# Antibody Fv design against a bacterial DUF4160 domain-containing protein

Target sequence: MPTVLREKGYRFFFFSLDWQEPIHIHIERGDSYAKFWLNPISLARSKGFKSFELNEIYSIIESNQKLFEEKWHEHFSNKG

Starting Fv: VH: EVQLVESGGGLIQPGGSLRLSCAASGLTISRDAMHWVRQAPGKGLEWVSVLWTEGDSYYADSVKGRFTISRNNSKNTLYLQMNSLRAEDTAIYYCARSINSYLDSWGQGTLVTVSS VL: DIQMTQSPSSVSASVGDRVTITCRASQGINSKVAWYQQKPGKAPQLLIYAASNLYSGVPPRFSGSGSGTDFTLTITSLQPEDFASYYCQQYYNFLSLTFGGGTKVEIK

Predicted structure:
């Protein structure tokens, strides 16, 4: 599960079997978890995060969307 | 072509319950964020609720704890369960779809009237 | 919640007039504002997203502008079919959308 970015205590990462779904990113901090689609950026699901934390995560994803897309393609093209 | 068709509105007494339906065609309801927006007679638009693609829901404070948004993927239908209805819930209720959090497709609405 | 203060509440204008409607957010919203048209007895329809982008099929007499907290919808040559109510809406807080109070455009 490669880490793509760490910011404000959030860990942004991919799961190894994610290639079968549309492009997305997972987020964890402590026991809290979220999943966001990347194109377009949209919440998929969340557990434990408060609304202000999800808005903060959205802003980080928006600022790093190109990086996350590049890392997605690098990660899953290397698995083929 | 996206089409959203609401149903289930009607007259109900205060304290009652009602379930609205929104049948969708031209989109897969589980792949887009789905919303309810209401408009009291002669008033402006008020956002009510959103259901995100993998099941998380959020609500306006005015309805939180009383309304529940849900869907049935096999019927491609969105629902709004409204409990403990109040006179201020009287409105036309629209369902709407967003891809980028703005509402690009709207139904024609269903009227809910809450009065004695 | 992010408050959207829309003005004027109504305007009366003639065919061919330029109409300007403004919307002020209670905080910066990174141009995440949409504008909707609602004709009498009909559902709202999207006109503008991201402050200035025309939605597909919207006539070019409609335009949006603004940044930060101040946003504007302009109709450059009012037509009879533009008699409607107009609403701004922020989607910066995507977990709690909010609308402006609306502007009713009446054709003299």
């Amino acid at each position: 599960m490669p880490t793509v970015l760490r910011e404000k205590g959030y860990r942004f990462f991919f799961f190894s079997l994610d290639w079968q779904e549309p492009i997305h990113i997972h987020i964890e901090r402590g026991d809290s978890y979220a999943k966001f689609w990347l194109n377009p950026i949209s919440l998929a699901r969340s557990k434990g995060f408060k609304s202000f934390e999800l808005n903060e995560i959205y802003s980080i994803i928006e600022s790093n969307q190109k990086l996350f897309e590049e890392k997605w393609h690098e990660h899953f093209s290397n698995k083929g | 072509e996206v089409q959203l068709v609401e149903s289930g509105g009607g007259l109900i007494q205060p304290g009652g319950s009602l379930r609205l339906s929104c049948a969708a065609s031209g989109l897969t309801i589980s792949r887009d964020a789905m919303h309810w927006v209401r408009q009291a007679p002669g008033k402006g638009l008020e956002w009510v609720s959103v259901l995100w693609t993998e099941g998380d829901s959020y609500y306006a404070d005015s309805v939180k704890g009383r309304f529940t948004i849900s869907r049935n993927n096999s019927k491609n239908t969105l629902y709004l369960q409204m409990n403990s209805l109040r006179a201020e819930d009287t409105a036309i209720y629209y369902c709407a779809r967003s891809i980028n959090s703005y509402l690009d497709s709207w139904g024609q609405g269903t009227l809910v009237t809450v009065s004695s | 919640d992010i408050q959207m203060t829309q003005s004027p509440s109504s305007v009366s204008a003639s065919v061919g007039d330029r109409v300007t409607i403004t919307c002020r957010a209670s905080q910066g919203i990174n141009s995440k504002v949409a504008w909707y048209q609602q004709k009498p007895g009909k559902a709202p329809q999207l006109l503008i997203y991201a402050a200035s982008n025309l939605y597909s099929g919207v006539p070019p007499r409609f335009s949006g502008s603004g940044s930060g907290t101040d946003f504007t919808l302009t109709i450059t040559s009012l037509q009879p079919e533009d008699f409607a109510s107009y609403y701004c809406q922020q989607y910066y807080n995507f977990l709690s959308l909010t609308f402006g109070g609306g502007t009713k455009v009446e054709i003299k």

The site spans strand residues K35, F36, W37 and L43 to S46, helix residues S51, L54, N55, Y58, S59 and E62, and loop residues E21 and P40. Antibody residues carry H: (heavy) or L: (light) and are numbered sequentially along each chain; target residues have no prefix. At the start, CDR-H2 lies against the strands, CDR-H3 meets P40, and CDR-L1 and CDR-L3 face the helix.

All structures and outcomes here are computed from predicted interfaces, not measured. Each variant is compared with the baseline, the best design up to that point.

1. H:D56->P + H:Y58->V + L:N93->H. In CDR-H2, H:D56 rests on R45 and hydrogen-bonds to the S46 backbone, while H:Y58 lies against L43. In CDR-L3, L:N93 hydrogen-bonds to N55. Computed binding goes down sharply. No reliable complex emerges, so the new contacts are unknown and no one mutation can be blamed.

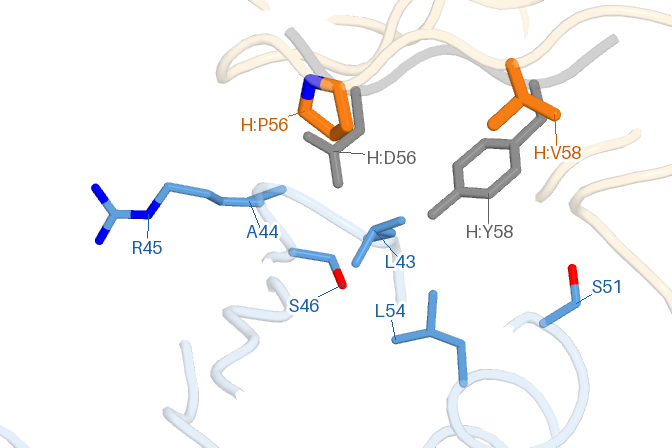
H:D56->P and H:Y58->V near L43, R45 and S46, with old side chains gray, new ones orange and target residues blue. The close-ups each come from a single predicted structure, whose polar contacts are dashed; the text follows the consensus of the predictions, so the two can differ.

2. L:F94->Y. This CDR-L3 phenylalanine sits among F36, L43, L54, N55 and Y58, where strands and helix meet. The mutation is predicted to be strongly deleterious, and the Fv can no longer be placed with confidence. Tyrosine adds only a hydroxyl, so this largely hydrophobic pocket probably lacks the room or a hydrogen-bond partner for it.

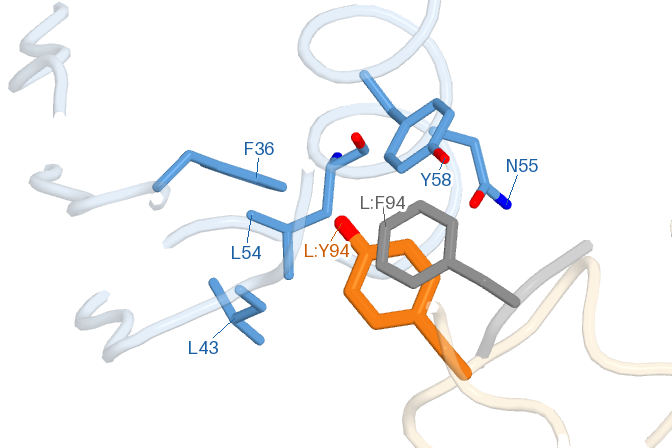
L:F94->Y among F36, L43, L54, N55 and Y58.

3. H:E54->W + H:D56->T + H:N100->W. H:E54 forms salt bridges with K35 and R45, contacts W37 and A44, and makes a backbone hydrogen bond to A44, though it also lies near the like-charged E21. H:D56 touches R45 and S46, and H:N100 in CDR-H3 touches P40. The variant ranks far worse, with no dependable binding geometry. Removing two acids beside a basic patch is a plausible cause, as is the bulk of two tryptophans.

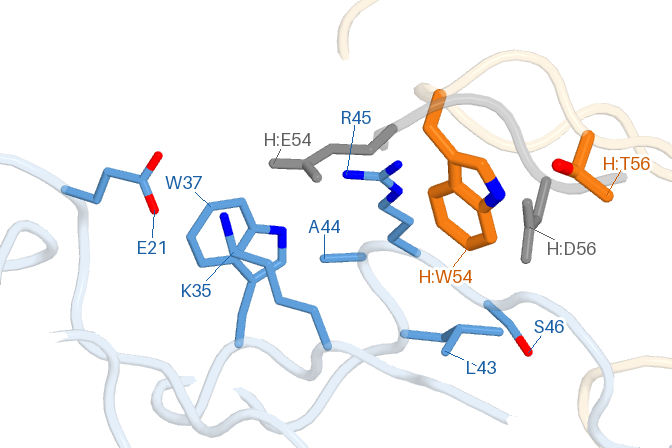
H:E54->W and H:D56->T near E21, K35, W37 and R45.

4. H:D56->P. The aspartate lies against R45 and hydrogen-bonds to the S46 backbone. Computed binding goes up, and this becomes the baseline. Proline contacts L43, A44 and R45, while H:E54 loses its contact with W37. The compact ring may fit the strand better and stiffen CDR-H2, outweighing the lost hydrogen bond. The drop in variant 1 therefore probably involves its other mutations.

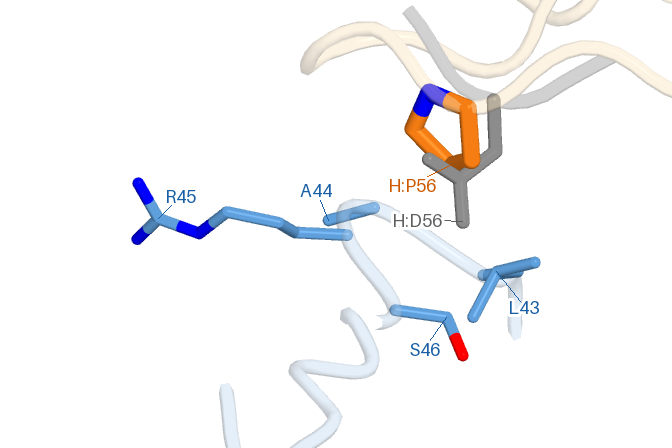
H:D56->P beside L43, A44, R45 and S46.

5. H:P56->F. The proline sits against L43, A44 and R45. This variant ranks far worse. Phenylalanine touches R45 and S46 but leaves L43 and A44. Hydrophobicity alone is evidently not enough, which suggests that proline contributes through its small shape or backbone constraint.

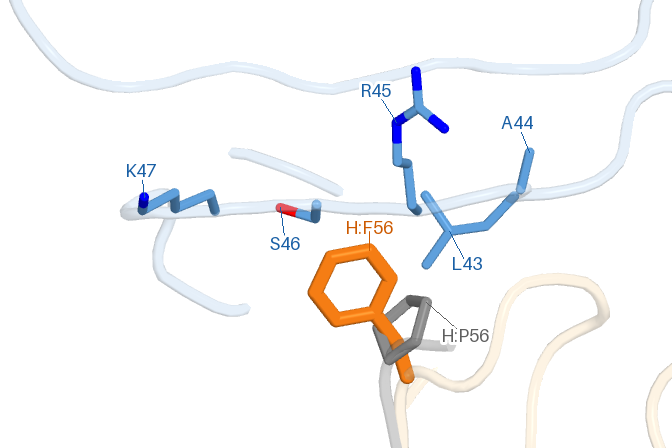
H:P56->F beside the target stretch from L43 to K47.

6. L:Y55->Q. This CDR-L2 tyrosine has no consistent contact with the target. The mutation is predicted to be neutral and is not kept. Glutamine makes no lasting contact either, as expected for a position outside the interface.

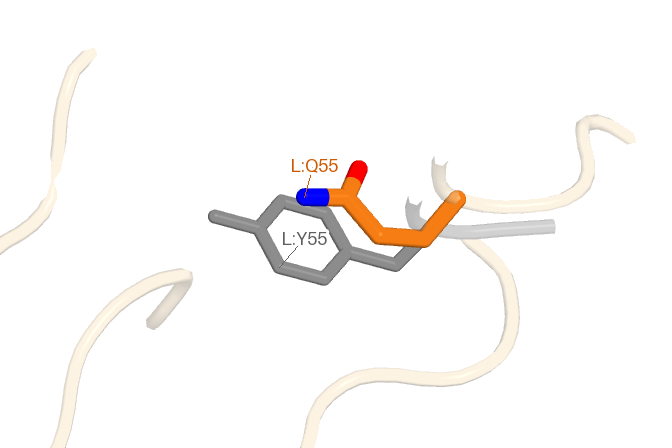
L:Y55->Q, with no target residue close enough to show.

7. H:P56->D + H:N100->F + L:N93->Q. H:P56 contacts L43 to R45, H:N100 rests on P40, and L:N93 only grazes N55 in this baseline. Computed binding falls steeply, and the position of the Fv becomes uncertain. Restoring aspartate gives up the gain of variant 4, but alone it would just recreate the starting design. At least one of the other mutations probably adds to the damage.

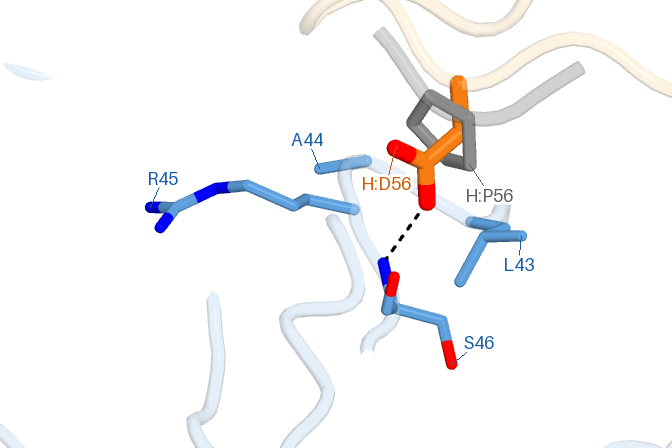
H:P56->D beside L43, A44, R45 and S46.

8. H:R31->K + H:W52->F + L:N93->D. H:R31 in CDR-H1 has no steady partner on the target, H:W52 in CDR-H2 lies on L43, and L:N93 brushes N55. The variant ranks about the same, so the baseline stays. Lysine remains out of contact, phenylalanine still covers L43, and aspartate hydrogen-bonds to N55. These swaps seem to preserve each position's role, although opposing effects could cancel.

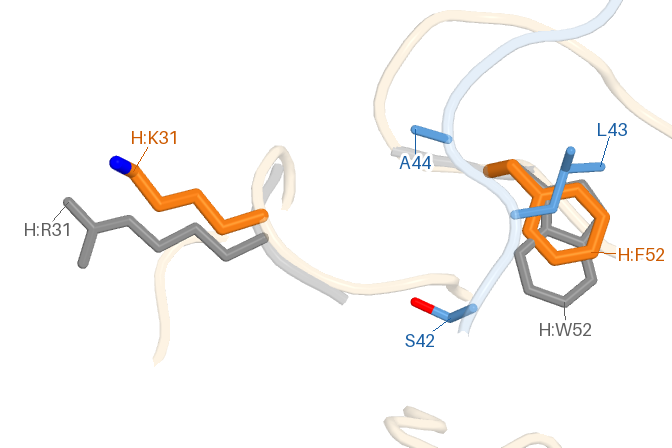
H:W52->F and H:R31->K, shown with S42, L43 and A44.

9. H:E54->W + H:N100->K + L:F94->Y. H:E54 pairs with K35 and R45, H:N100 touches P40, and L:F94 fills the pocket between strands and helix. The combination is predicted to be highly deleterious and yields no trustworthy complex. L:F94->Y could account for this alone, given variant 2, so little is learned about the other two.

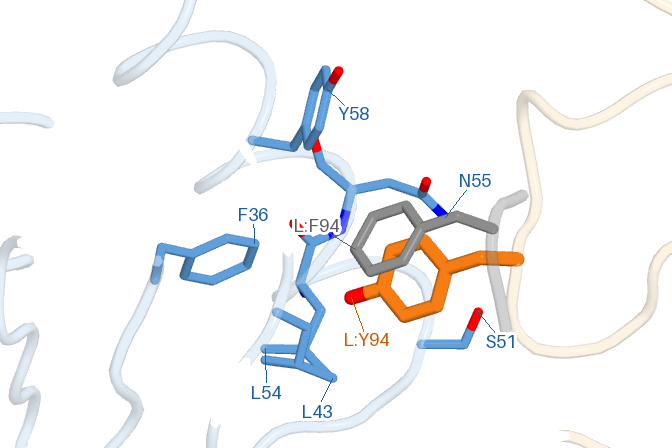
L:F94->Y near F36, L43, L54 and Y58, with the two designs superposed.

10. H:W52->F + H:N100->Q + L:Y92->K. H:W52 contacts L43, H:N100 contacts P40, and L:Y92 in CDR-L3 lightly touches N55. The variant ranks better, and all three mutations enter the baseline. Phenylalanine keeps L43, glutamine keeps P40, and lysine grazes N55 and S59. Such similar contacts do not explain the gain. H:W52->F also appears in the neutral variant 8, but none of the three is isolated here.

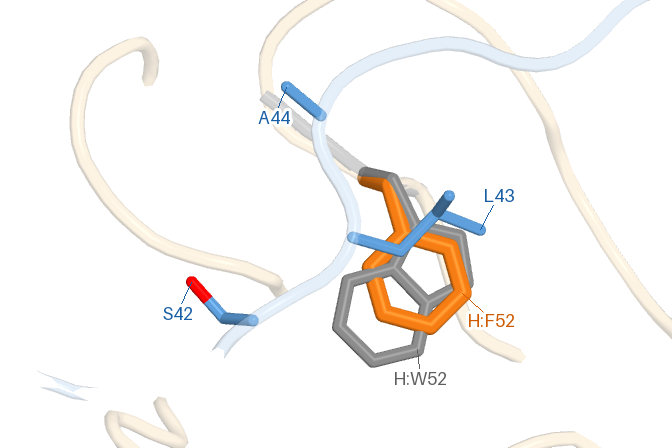
H:W52->F beside S42, L43 and A44.

11. H:I99->P + L:K32->Y + L:F94->Y. H:I99 in CDR-H3 now only brushes P40, L:K32 in CDR-L1 forms a salt bridge with E62, and L:F94 occupies its pocket. Computed binding goes down by a large margin, and the Fv docks differently. H:P99 makes a backbone hydrogen bond to W37, while L:Y32 hydrogen-bonds to N39 and lies against N39 and P40. L:Y94 touches S42, L43 and Y58, but not F36, L54 or N55. The new contacts apparently cannot make up for the lost pocket fit and salt bridge.

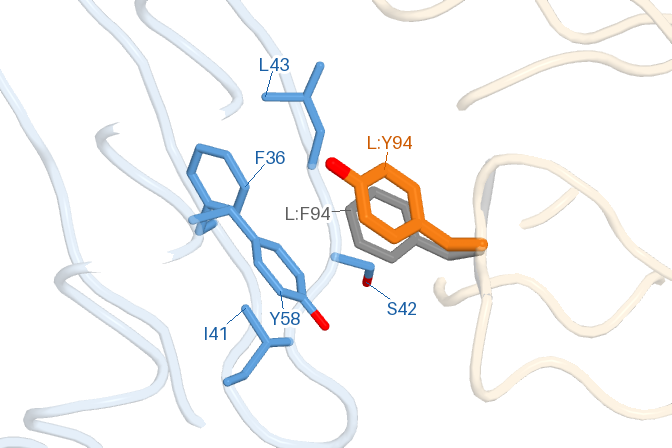
L:F94->Y near F36, S42, L43 and Y58, with the two designs superposed.

12. H:F52->K + L:F94->E + L:L95->G. H:F52 covers L43, L:F94 fills the pocket, and neighboring L:L95 rests on S51 and L54. This variant ranks far worse, and no convincing complex is predicted. Putting two charges against hydrophobic surface and removing the leucine side chain probably dismantles the nonpolar center of the interface, though the individual costs are unknown.

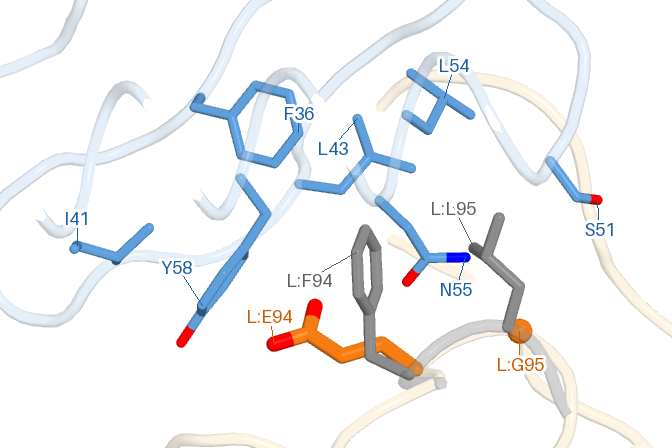
L:F94->E and L:L95->G near F36, L43, S51 and L54, with the two designs superposed.

13. L:Y55->Q. In the current baseline, this tyrosine still has no stable target contact. Computed binding is essentially unchanged, and the mutation is not adopted. As in variant 6, glutamine finds no partner on the target.

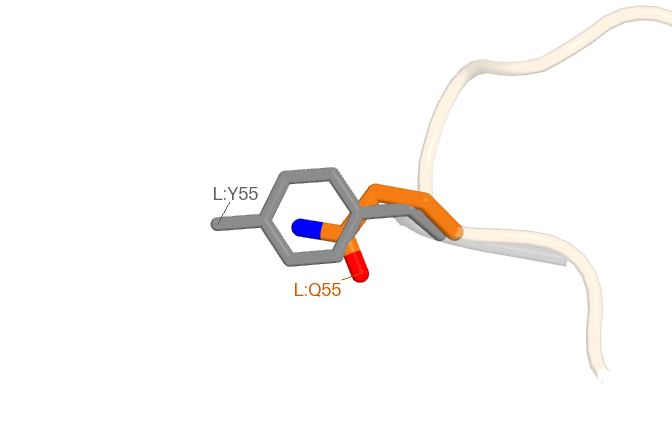
L:Y55->Q, with no target residue in drawing range.

14. H:T53->A + H:I99->E + L:N93->R. H:T53 in CDR-H2 hydrogen-bonds to W37, H:I99 grazes P40, and L:N93 hydrogen-bonds to N55 in this baseline. The set is predicted to be deleterious. Only glancing contacts remain: alanine with W37, L43 and A44, glutamate with P40, I41 and S42, and arginine with N55. Losing two hydrogen bonds is a likely reason, but the new charges may also matter.

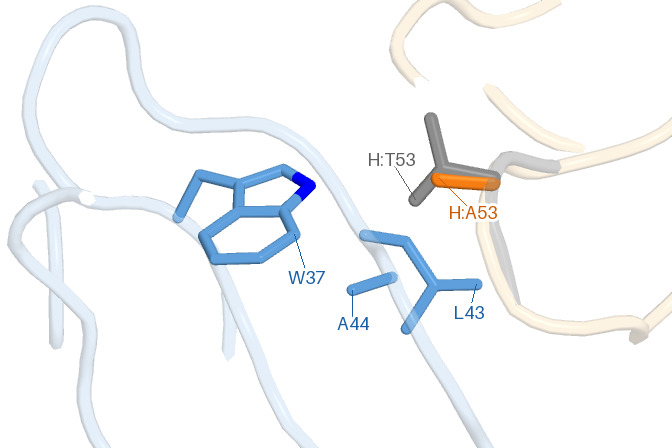
H:T53->A beside W37, L43 and A44.

15. L:K92->A. The lysine lightly touches N55 and S59. The variant ranks level with the baseline and is not carried forward. Alanine brushes only N55, and the L:F94 backbone gains a hydrogen bond to N55. The lysine's charge and length thus seem unnecessary for the gain in variant 10.

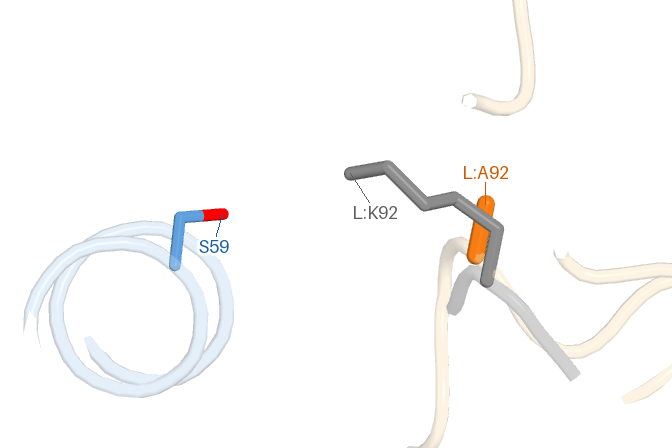
L:K92->A near S59.

The best design is variant 10, which carries H:W52->F + H:D56->P + H:N100->Q + L:Y92->K. It ranks far better than the start, and its interface is predicted with confidence.

Final Fv: VH: EVQLVESGGGLIQPGGSLRLSCAASGLTISRDAMHWVRQAPGKGLEWVSVLFTEGPSYYADSVKGRFTISRNNSKNTLYLQMNSLRAEDTAIYYCARSIQSYLDSWGQGTLVTVSS VL: DIQMTQSPSSVSASVGDRVTITCRASQGINSKVAWYQQKPGKAPQLLIYAASNLYSGVPPRFSGSGSGTDFTLTITSLQPEDFASYYCQQYKNFLSLTFGGGTKVEIK

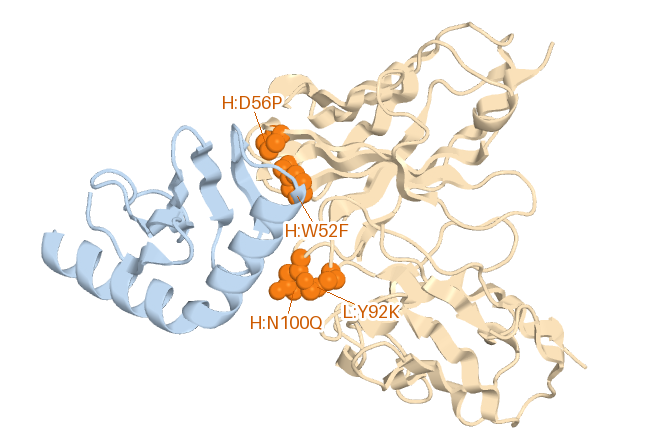
The final complex, with the target pale blue, the Fv pale orange and side chains that differ from the start as orange spheres.

The predictions favor a hydrophobic center with polar contacts around it. L:94 calls for phenylalanine in the pocket of F36, L43, L54, N55 and Y58, flanked by leucine at L:95 against S51 and L54 and an aromatic ring at H:52 on L43. At H:56, beside A44 and R45, proline is preferred to aspartate and strongly preferred to phenylalanine.

The favored designs also keep H:E54 paired with K35 and R45, L:K32 paired with E62, H:T53 bonded to W37, a short polar residue at L:93 facing N55, and a neutral amide at H:100 on P40. Support for these is weaker because they are only changed in combinations. L:55 and L:92 tolerate the swaps tried. The clearest things to avoid are tyrosine at L:94 and a bulky ring at H:56; charges in the hydrophobic center and large residues at H:54 or H:100 appear only in variants with much lower computed binding.